# Reshaping an antibody against a CsbD-like protein

A phenylalanine on one helix of the target, a CsbD-like protein from Advenella, lay at the center of the site, with an aspartate and a tyrosine following it. The binder was an antibody Fv.

Target sequence: MIIFKNKWKADAFKVILKERWINLSTDELTEIGGDPEKLMSILQFDYGYPRKAAEREVKSFWASYSAAHV

Starting antibody: VH: EVQLQESGAELVRPGTSVKMSCKAAGYTFTKVRIGWVKQRPGHGLEWIGDIHLGNNNINYNEKFKGKATLTADTSSSTAYMQLSSLTSEDSALYYCARLYFGDGIIPDYWGQGTLVTVSA VL: DIVMTQSPASLSASVGETVTITCRASENINNKLTWYQQKQGKSPQLLVYNANNLAEGVPSRFSGSGSGTQFSLKINSLQPEDFGSYYCQHGYDTPYTFGTGTKLEIK

This is the structural model for those sequences.
Amino acid sequence: MIIFKNKWKADAFKVILKERWINLSTDELTEIGGDPEKLMSILQFDYGYPRKAAEREVKSFWASYSAAHV
Amino acid sequence: EVQLQESGAELVRPGTSVKMSCKAAGYTFTKVRIGWVKQRPGHGLEWIGDIHLGNNNINYNEKFKGKATLTADTSSSTAYMQLSSLTSEDSALYYCARLYFGDGIIPDYWGQGTLVTVSA
Amino acid sequence: DIVMTQSPASLSASVGETVTITCRASENINNKLTWYQQKQGKSPQLLVYNANNLAEGVPSRFSGSGSGTQFSLKINSLQPEDFGSYYCQHGYDTPYTFGTGTKLEIK
């Protein structure tokens, strides 16, 4: 779970999410916020990802983002 | 409230195809998946697959690939299932169900079923 | 595919008795288990979702329990309207397979 200090940082994160998952809508990006579990549920339910694939991709993305933005 | 209306019973011959429908009625212009389930006496309930009404994303049970084809019409909130190359093993009651994501997939509303009878 | 096994396959009980039906998953499904009741000639009806949550309108004599691979549905003070078939189903990962079913007959 990433908690953003201000709206500008939250909006910048949405851009990064969109670049990785181009089909996410504006409403979906807002719903996700900084919550990896929300992204997992959207990938599974709306985009048909197998559960393990969604877990792997989301975990990898969060680890990479957190390393770059400590 | 969501209600699912399935199309009427079908009496069909072996080797043909049949297409049935499941209309989701309600106020929600929502992200919805419709699942399909086969029921035969002595075989319980079998999951066929599911389709997302908004974007047509499909998951098939591998057992039913090549037998069942799922489609949807987003504008009418209707899911369709076509069964091909019909045999007597395809005679069954077929349900549709609305899928809800509540930290897992939950079929919470079911249609009344479509009876398919394959007879020579 | 995750295989769901129900026990017993059939059960006879008298009105007022308490019965328990079990469901076993071939792998961990956390709490992603659903119970249905199906009366003869009707579509399945949701009883319990996420292992232990009663669906709206379901009598409190029904309860679900378990997690991981072992799950139970308990019916206290059995009523005549409770006869029929009961199914479990996991919602963990596609395909969302069903249990083998339990037929409950009232003596």

Every structure and effect here was computed rather than measured, with outcomes judged from the predicted interface. Numbering is sequential along each chain, and antibody residues are marked heavy or light.

At the start, heavy R33, F101 and I105 surrounded that phenylalanine, target F45. Heavy K31 formed salt bridges with target E28 and D46, while light Y92 and D93 held target R51. Each step mutated the template, the best design up to that point, and was compared with it.

Step 1. The variant with heavy F101Y/D103G and light G91L was expected to bind far more tightly than the starting antibody, and it became the template. Heavy Y101 kept the old ring's packing on target S41 and F45 and also reached I42. The backbone of heavy G103 hydrogen-bonded to target E31, so removing a negative charge near that glutamate may have helped. Light L91 made no lasting contact. The credit could not be divided among the mutations.

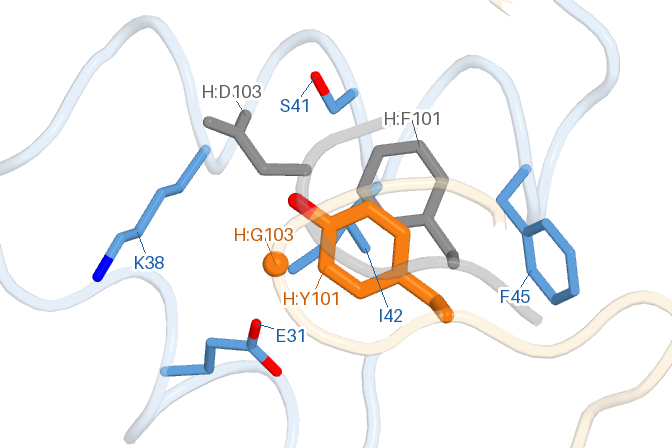
Heavy F101Y/D103G near target E31, S41, I42 and F45, with the old binder laid onto the new pose, old side chains in gray, new ones in orange and target residues in blue. Dashes in these pictures mark polar contacts in a single prediction; a bond that most other predictions lack is treated as absent in the text.

Step 2. After heavy Y101M and light Y92S/D93Q, the antibody was predicted to bind far more loosely, and it could not be placed reliably on the target. The mutations removed the ring on target F45, along with the ring and negative charge beside target R51. Disturbing both patches together may have been too much.

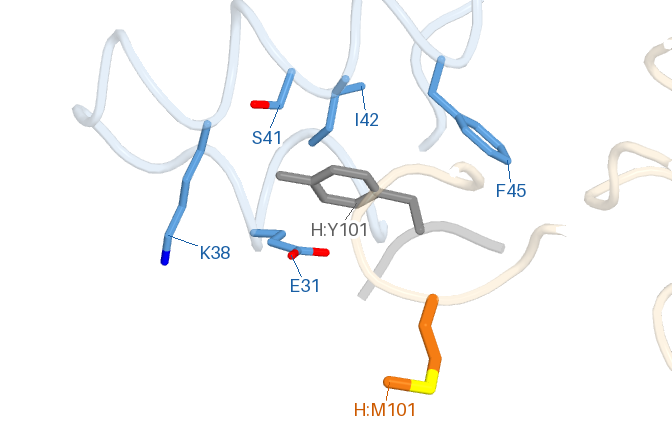
Heavy Y101M near target S41, I42 and F45, with the variant laid onto the earlier design's pose.

Step 3. If heavy N55Y and light N30L were made, binding would be expected to improve, and both were carried forward. Heavy Y55 traded a hydrogen bond to the target D46 backbone for packing on target N23 and D46. Heavy N57 took over that bond and lay against target Y47, while heavy N59 bonded to the target G48 backbone. Light L30 rested on target E37, which the asparagine had only grazed. Both new side chains plausibly buried more surface.

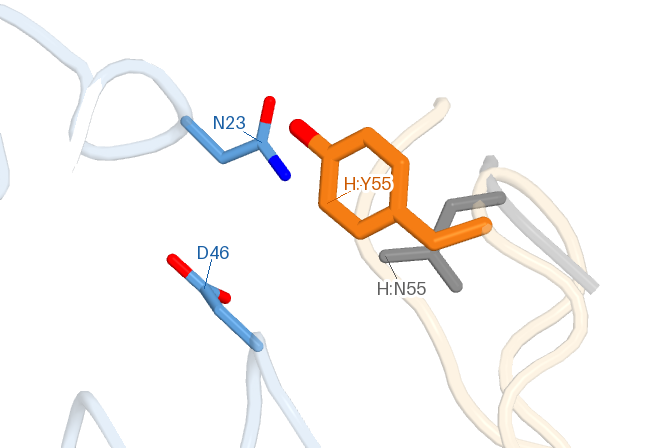
Heavy N55Y beside target N23 and D46.

Step 4. Introduced into the template, heavy I34M/N56G/Y100T gave a far lower predicted affinity and no dependable pose. Heavy Y100 had only brushed target F45, and the other positions had no stable contact. The contacts therefore did not explain the loss, though loop shape might have changed.

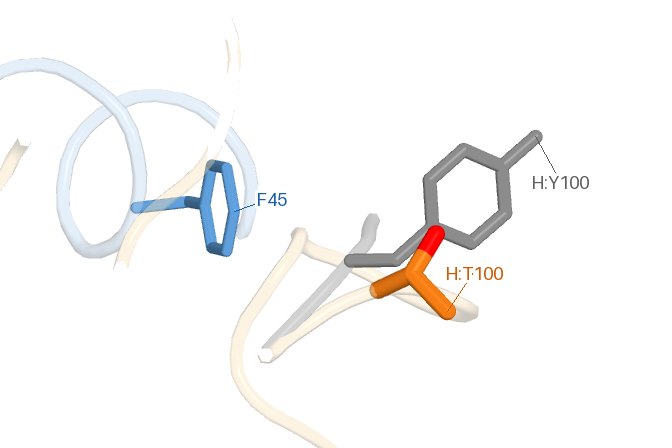
Heavy Y100T near target F45, with the variant laid onto the earlier design's pose.

Step 5. In predicted binding, the heavy F29S/Y55N/I106L variant was about unchanged, so the template stayed. Heavy N55 recovered its bond to the target D46 backbone, while the contacts heavy N57 and N59 had gained in step 3 disappeared. Heavy positions 29 and 106 stayed off the target. A new hydrogen bond from light K32 to target S41 may have offset the losses.

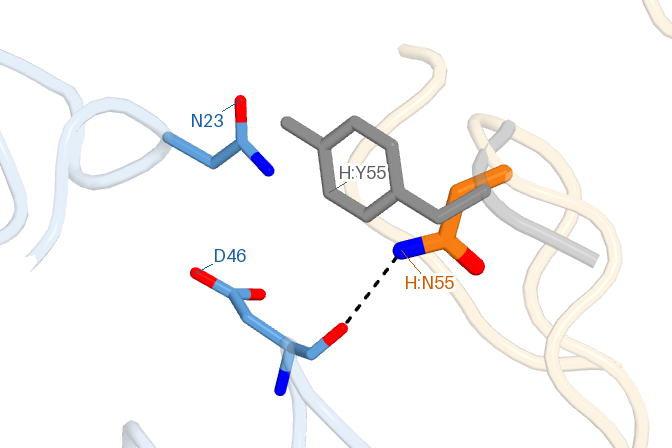
Heavy Y55N next to target N23 and D46.

Step 6. The variant with heavy I105V and light L30G/Y92F was expected to bind about as well as the template, and it was not adopted. Heavy V105 still leaned on target F45, but light G30 no longer reached target E37. Light F92 kept its packing on target R51 while losing the hydrogen bonds to R51 and Q44, which seemed dispensable in this setting.

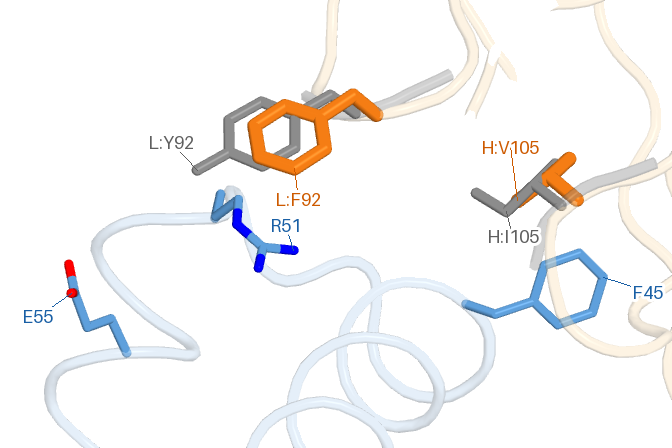
Light Y92F and heavy I105V with target F45, R51 and E55.

Step 7. After heavy Y101H and light K32Y/Y92H, the antibody was predicted to bind much as before, and the template was retained. Heavy H101 covered target S41 and F45 but let go of E31 and I42. Light H92 still lay on target R51, and light Y32, like the lysine, met the target only faintly. New hydrogen bonds from heavy H52 to target D46 and heavy Y55 to target E28 may have compensated for the smaller rings.

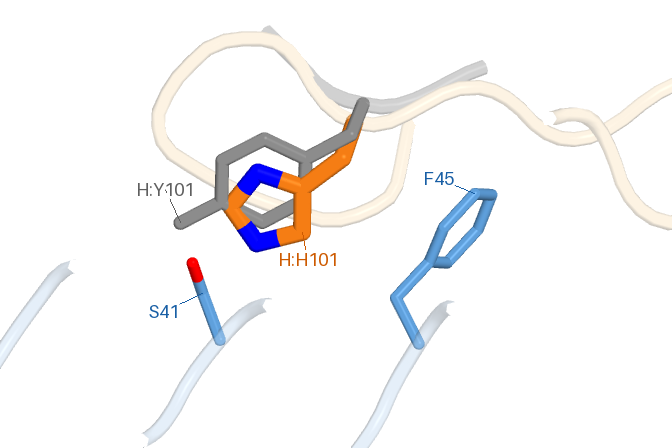
Heavy Y101H beside target S41 and F45, with the old binder laid onto the new pose.

Step 8. If heavy Y100T/G102Y and light N31S were made, binding would be expected to improve, and this variant became the template. Heavy T100 skimmed target F45 as the tyrosine had, and the other new residues made no persistent contact. Light K32 gained a hydrogen bond to target S41, suggesting an indirect effect on the loops. Heavy Y100T had also appeared in step 4, so it was not harmful in every combination.

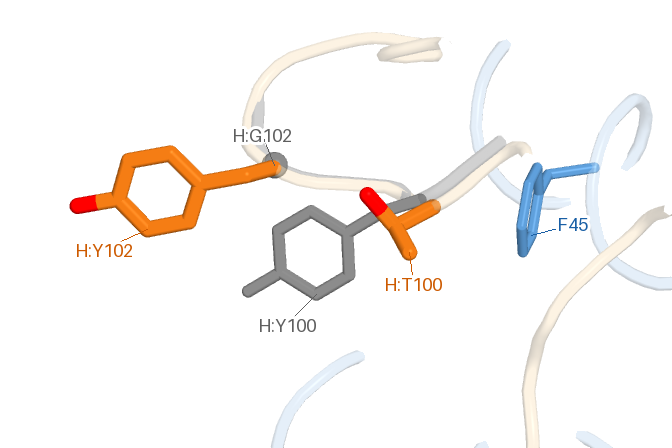
Heavy Y100T/G102Y near target F45.

Step 9. Introduced together, heavy Y55L/N57D and light Y92F sharply lowered the predicted affinity and left the pose uncertain. Light Y92F had been tolerated in step 6, which cast suspicion on the heavy mutations. Leucine could not reproduce the bond from heavy Y55 to the target N23 backbone. Aspartate lacked the amide donor of heavy N57 and brought a negative charge near target D46.

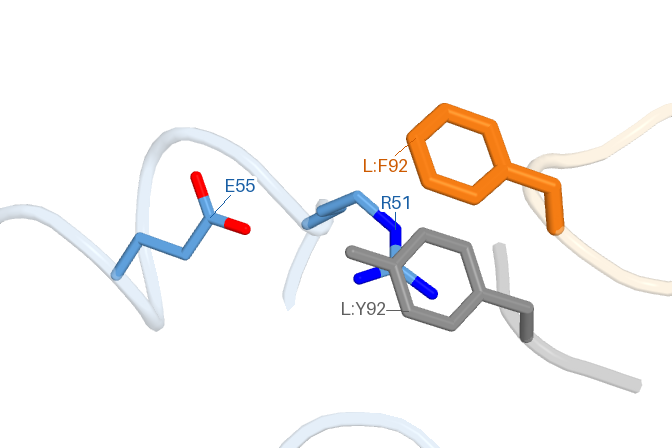
Light Y92F beside target R51 and E55.

Step 10. In predicted binding, the variant with heavy Y101H and light D93V was severely impaired. Heavy H101 kept its packing but lost the hydrogen bond to target S41. Light V93 hardly reached target R51, whose backbone the aspartate had bonded. The pose shifted, and heavy N57 and N59 lost their hold on target Y47 and G48. Since the histidine had been tolerated in step 7, the missing aspartate was the likelier cause, although the template had changed in between.

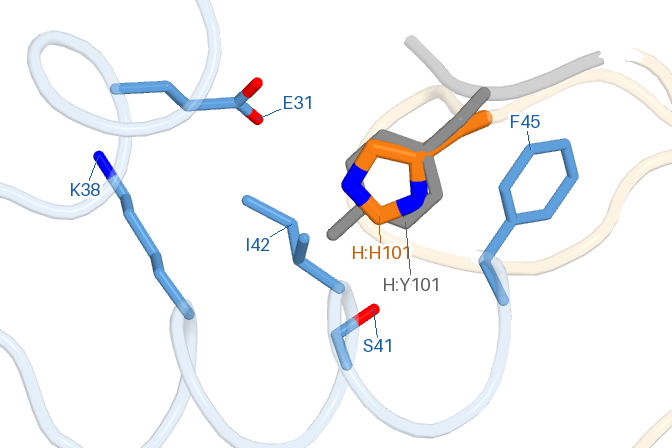
Heavy Y101H among target E31, K38, S41, I42 and F45.

Step 11. The variant with heavy N59Y/L99N and light K32W was expected to bind far less tightly than the template. Light W32 gave up the lysine's salt bridge to target E37 and hydrogen bond to S41 for only glancing contact. Heavy Y59 moved from target G48 onto P50, losing its backbone bond, and heavy position 99 remained marginal. Bulky rings apparently did not repay the lost polar contacts.

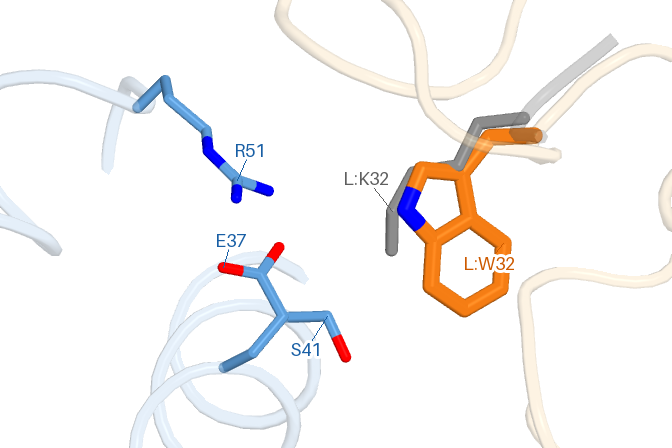
Light K32W near target E37, S41 and R51.

Step 12. After heavy R33I/N57Y, the antibody was predicted to bind much more loosely. Heavy I33 still touched target F45, and heavy Y57 spread over target G48, Y49 and P50. However, the hydrogen bonds to the backbone of target F45 and D46 were both gone. This stretch of backbone seemed to need polar partners more than extra packing.

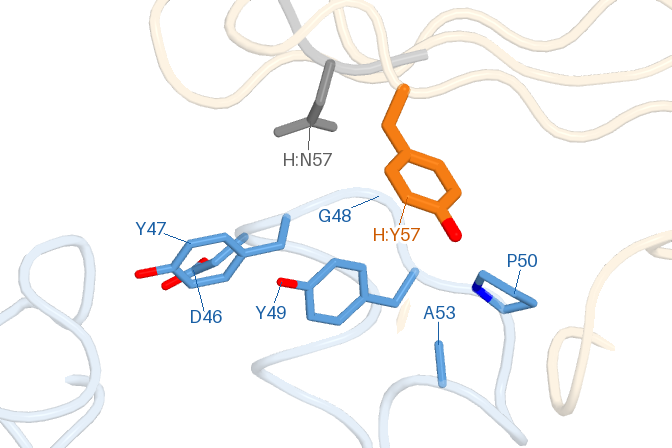
Heavy N57Y along target D46, Y47, G48, Y49 and P50.

Step 13. If heavy Y55H/N57E and light L30F were made, binding would be expected to suffer badly. Heavy H55 left target N23 and bonded to the D46 backbone, while heavy E57 merely rested on target Y47 and G48. Light F30 lost target E37, and heavy Y101 lost its bond to target S41. As in step 9, an acid near target D46 may have been repelled, though this mutation was not isolated.

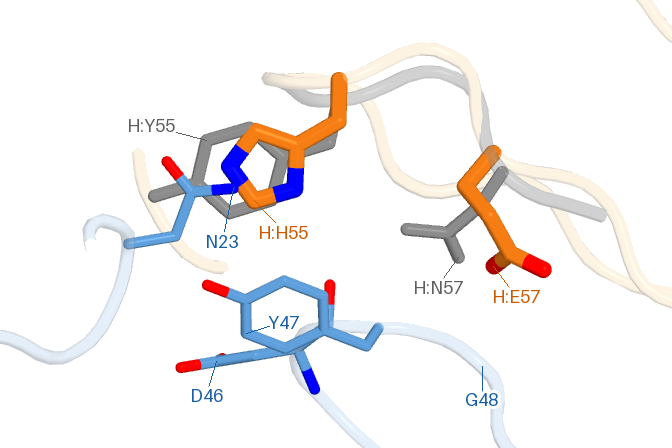
Heavy Y55H/N57E with target N23, D46, Y47 and G48.

Step 14. Introduced into the template, heavy V32A/Y55N gave a lower predicted affinity. Heavy position 32 remained at the fringe of target F45. Heavy N55 abandoned target N23 for the D46 backbone, and heavy N57 and N59 lost the same contacts as in step 5. That repetition suggested the tyrosine helped position its neighbors, although its loss had not been costly in the earlier combination.

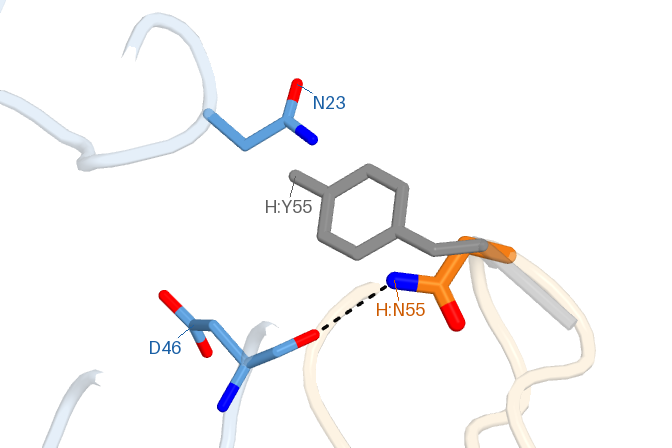
Heavy Y55N near target N23 and D46.

Step 15. In predicted binding, the heavy R33G/L99I/Y101H variant was greatly impaired, and no trustworthy pose emerged. Glycine removed the side chain that had both covered target F45 and bonded to its backbone. Step 12 also pointed to this arginine, though histidine at heavy 101 may have added to the loss.

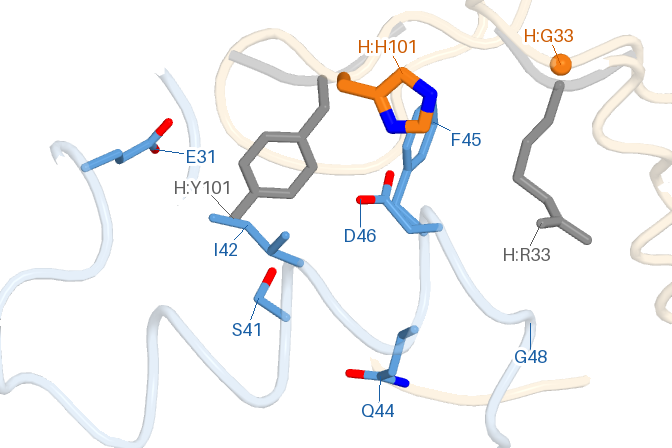
Heavy R33G/Y101H around target Q44, F45 and D46, with the variant laid onto the earlier design's pose.

Step 16. The variant with heavy H52R and light L30F/Y92A was expected to bind far less tightly than the template. Light A92 kept its backbone bond to target Q44 but lost R51, and light F30 swung from target E37 onto R51. Heavy R52 bonded to the target D46 backbone without forming a salt bridge, while heavy N57 switched to the Y47 backbone. Either the missing ring or this rearrangement could have been responsible.

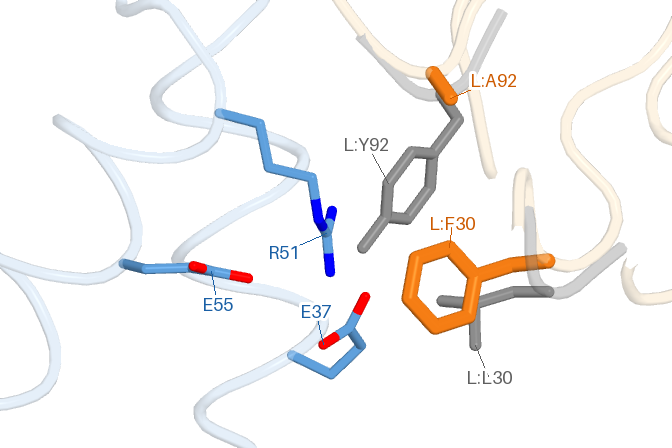
Light L30F/Y92A with target E37, R51 and E55.

Step 17. After heavy V32I and light T94Y, the antibody was predicted to bind more loosely. Heavy I32 came no nearer to real packing on target F45, and light Y94 lost the threonine's faint touch on target P50. Light Y92 also lost its hydrogen bond to target R51, but step 6 had tolerated that, so the contacts did not clearly explain the decline.

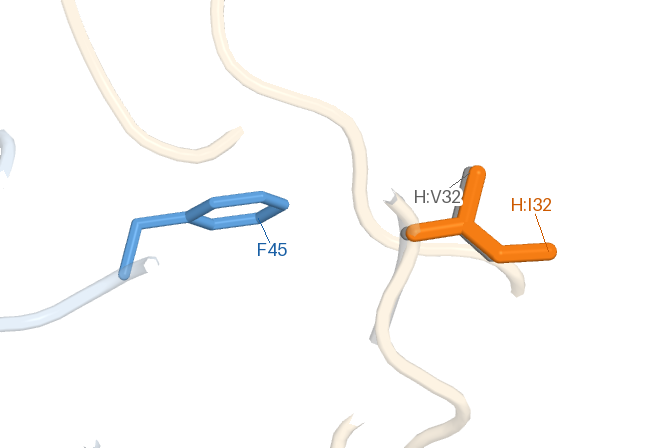
Heavy V32I near target F45.

The best design was the template from step 8, which was predicted to bind far better than the start. It carried heavy N55Y/Y100T/F101Y/G102Y/D103G and light N30L/N31S/G91L.

Final antibody: VH: EVQLQESGAELVRPGTSVKMSCKAAGYTFTKVRIGWVKQRPGHGLEWIGDIHLGYNNINYNEKFKGKATLTADTSSSTAYMQLSSLTSEDSALYYCARLTYYGGIIPDYWGQGTLVTVSA VL: DIVMTQSPASLSASVGETVTITCRASENILSKLTWYQQKQGKSPQLLVYNANNLAEGVPSRFSGSGSGTQFSLKINSLQPEDFGSYYCQHLYDTPYTFGTGTKLEIK

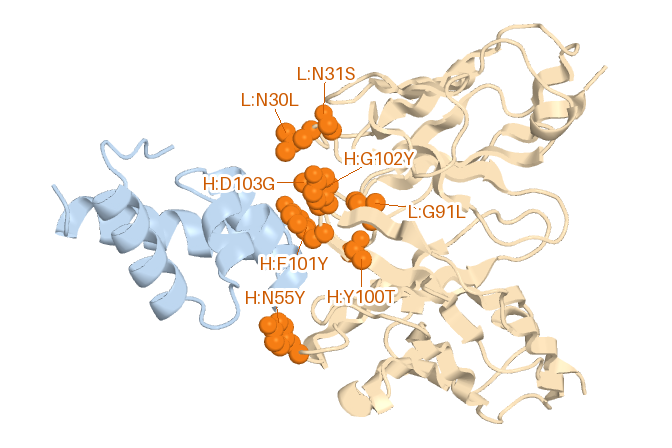
The whole final complex, with the target in pale blue, the binder in pale orange and side chains that differ from the start as orange spheres.

Because mutations always came in groups, the preferences at single positions remain inferences. Around target F45, the predictions favored an aromatic ring at heavy 101, with tyrosine also reaching target S41 and I42, and a branched hydrophobic residue at heavy 105. They favored hydrogen-bond donors along the target backbone from F45 to G48, supplied by heavy R33, N57 and N59, with heavy Y55 extending to target N23.

At the edges, the best-predicted design set lysines against the target's acids, with heavy K31 on E28 and D46 and light K32 on E37. Target R51 was best served by a ring at light 92 and an aspartate at light 93. The predictions argued against acids at heavy 57 or 103, very small residues at light 92, and trading the backbone hydrogen bonds of heavy 33, 57 and 59 for hydrophobic bulk.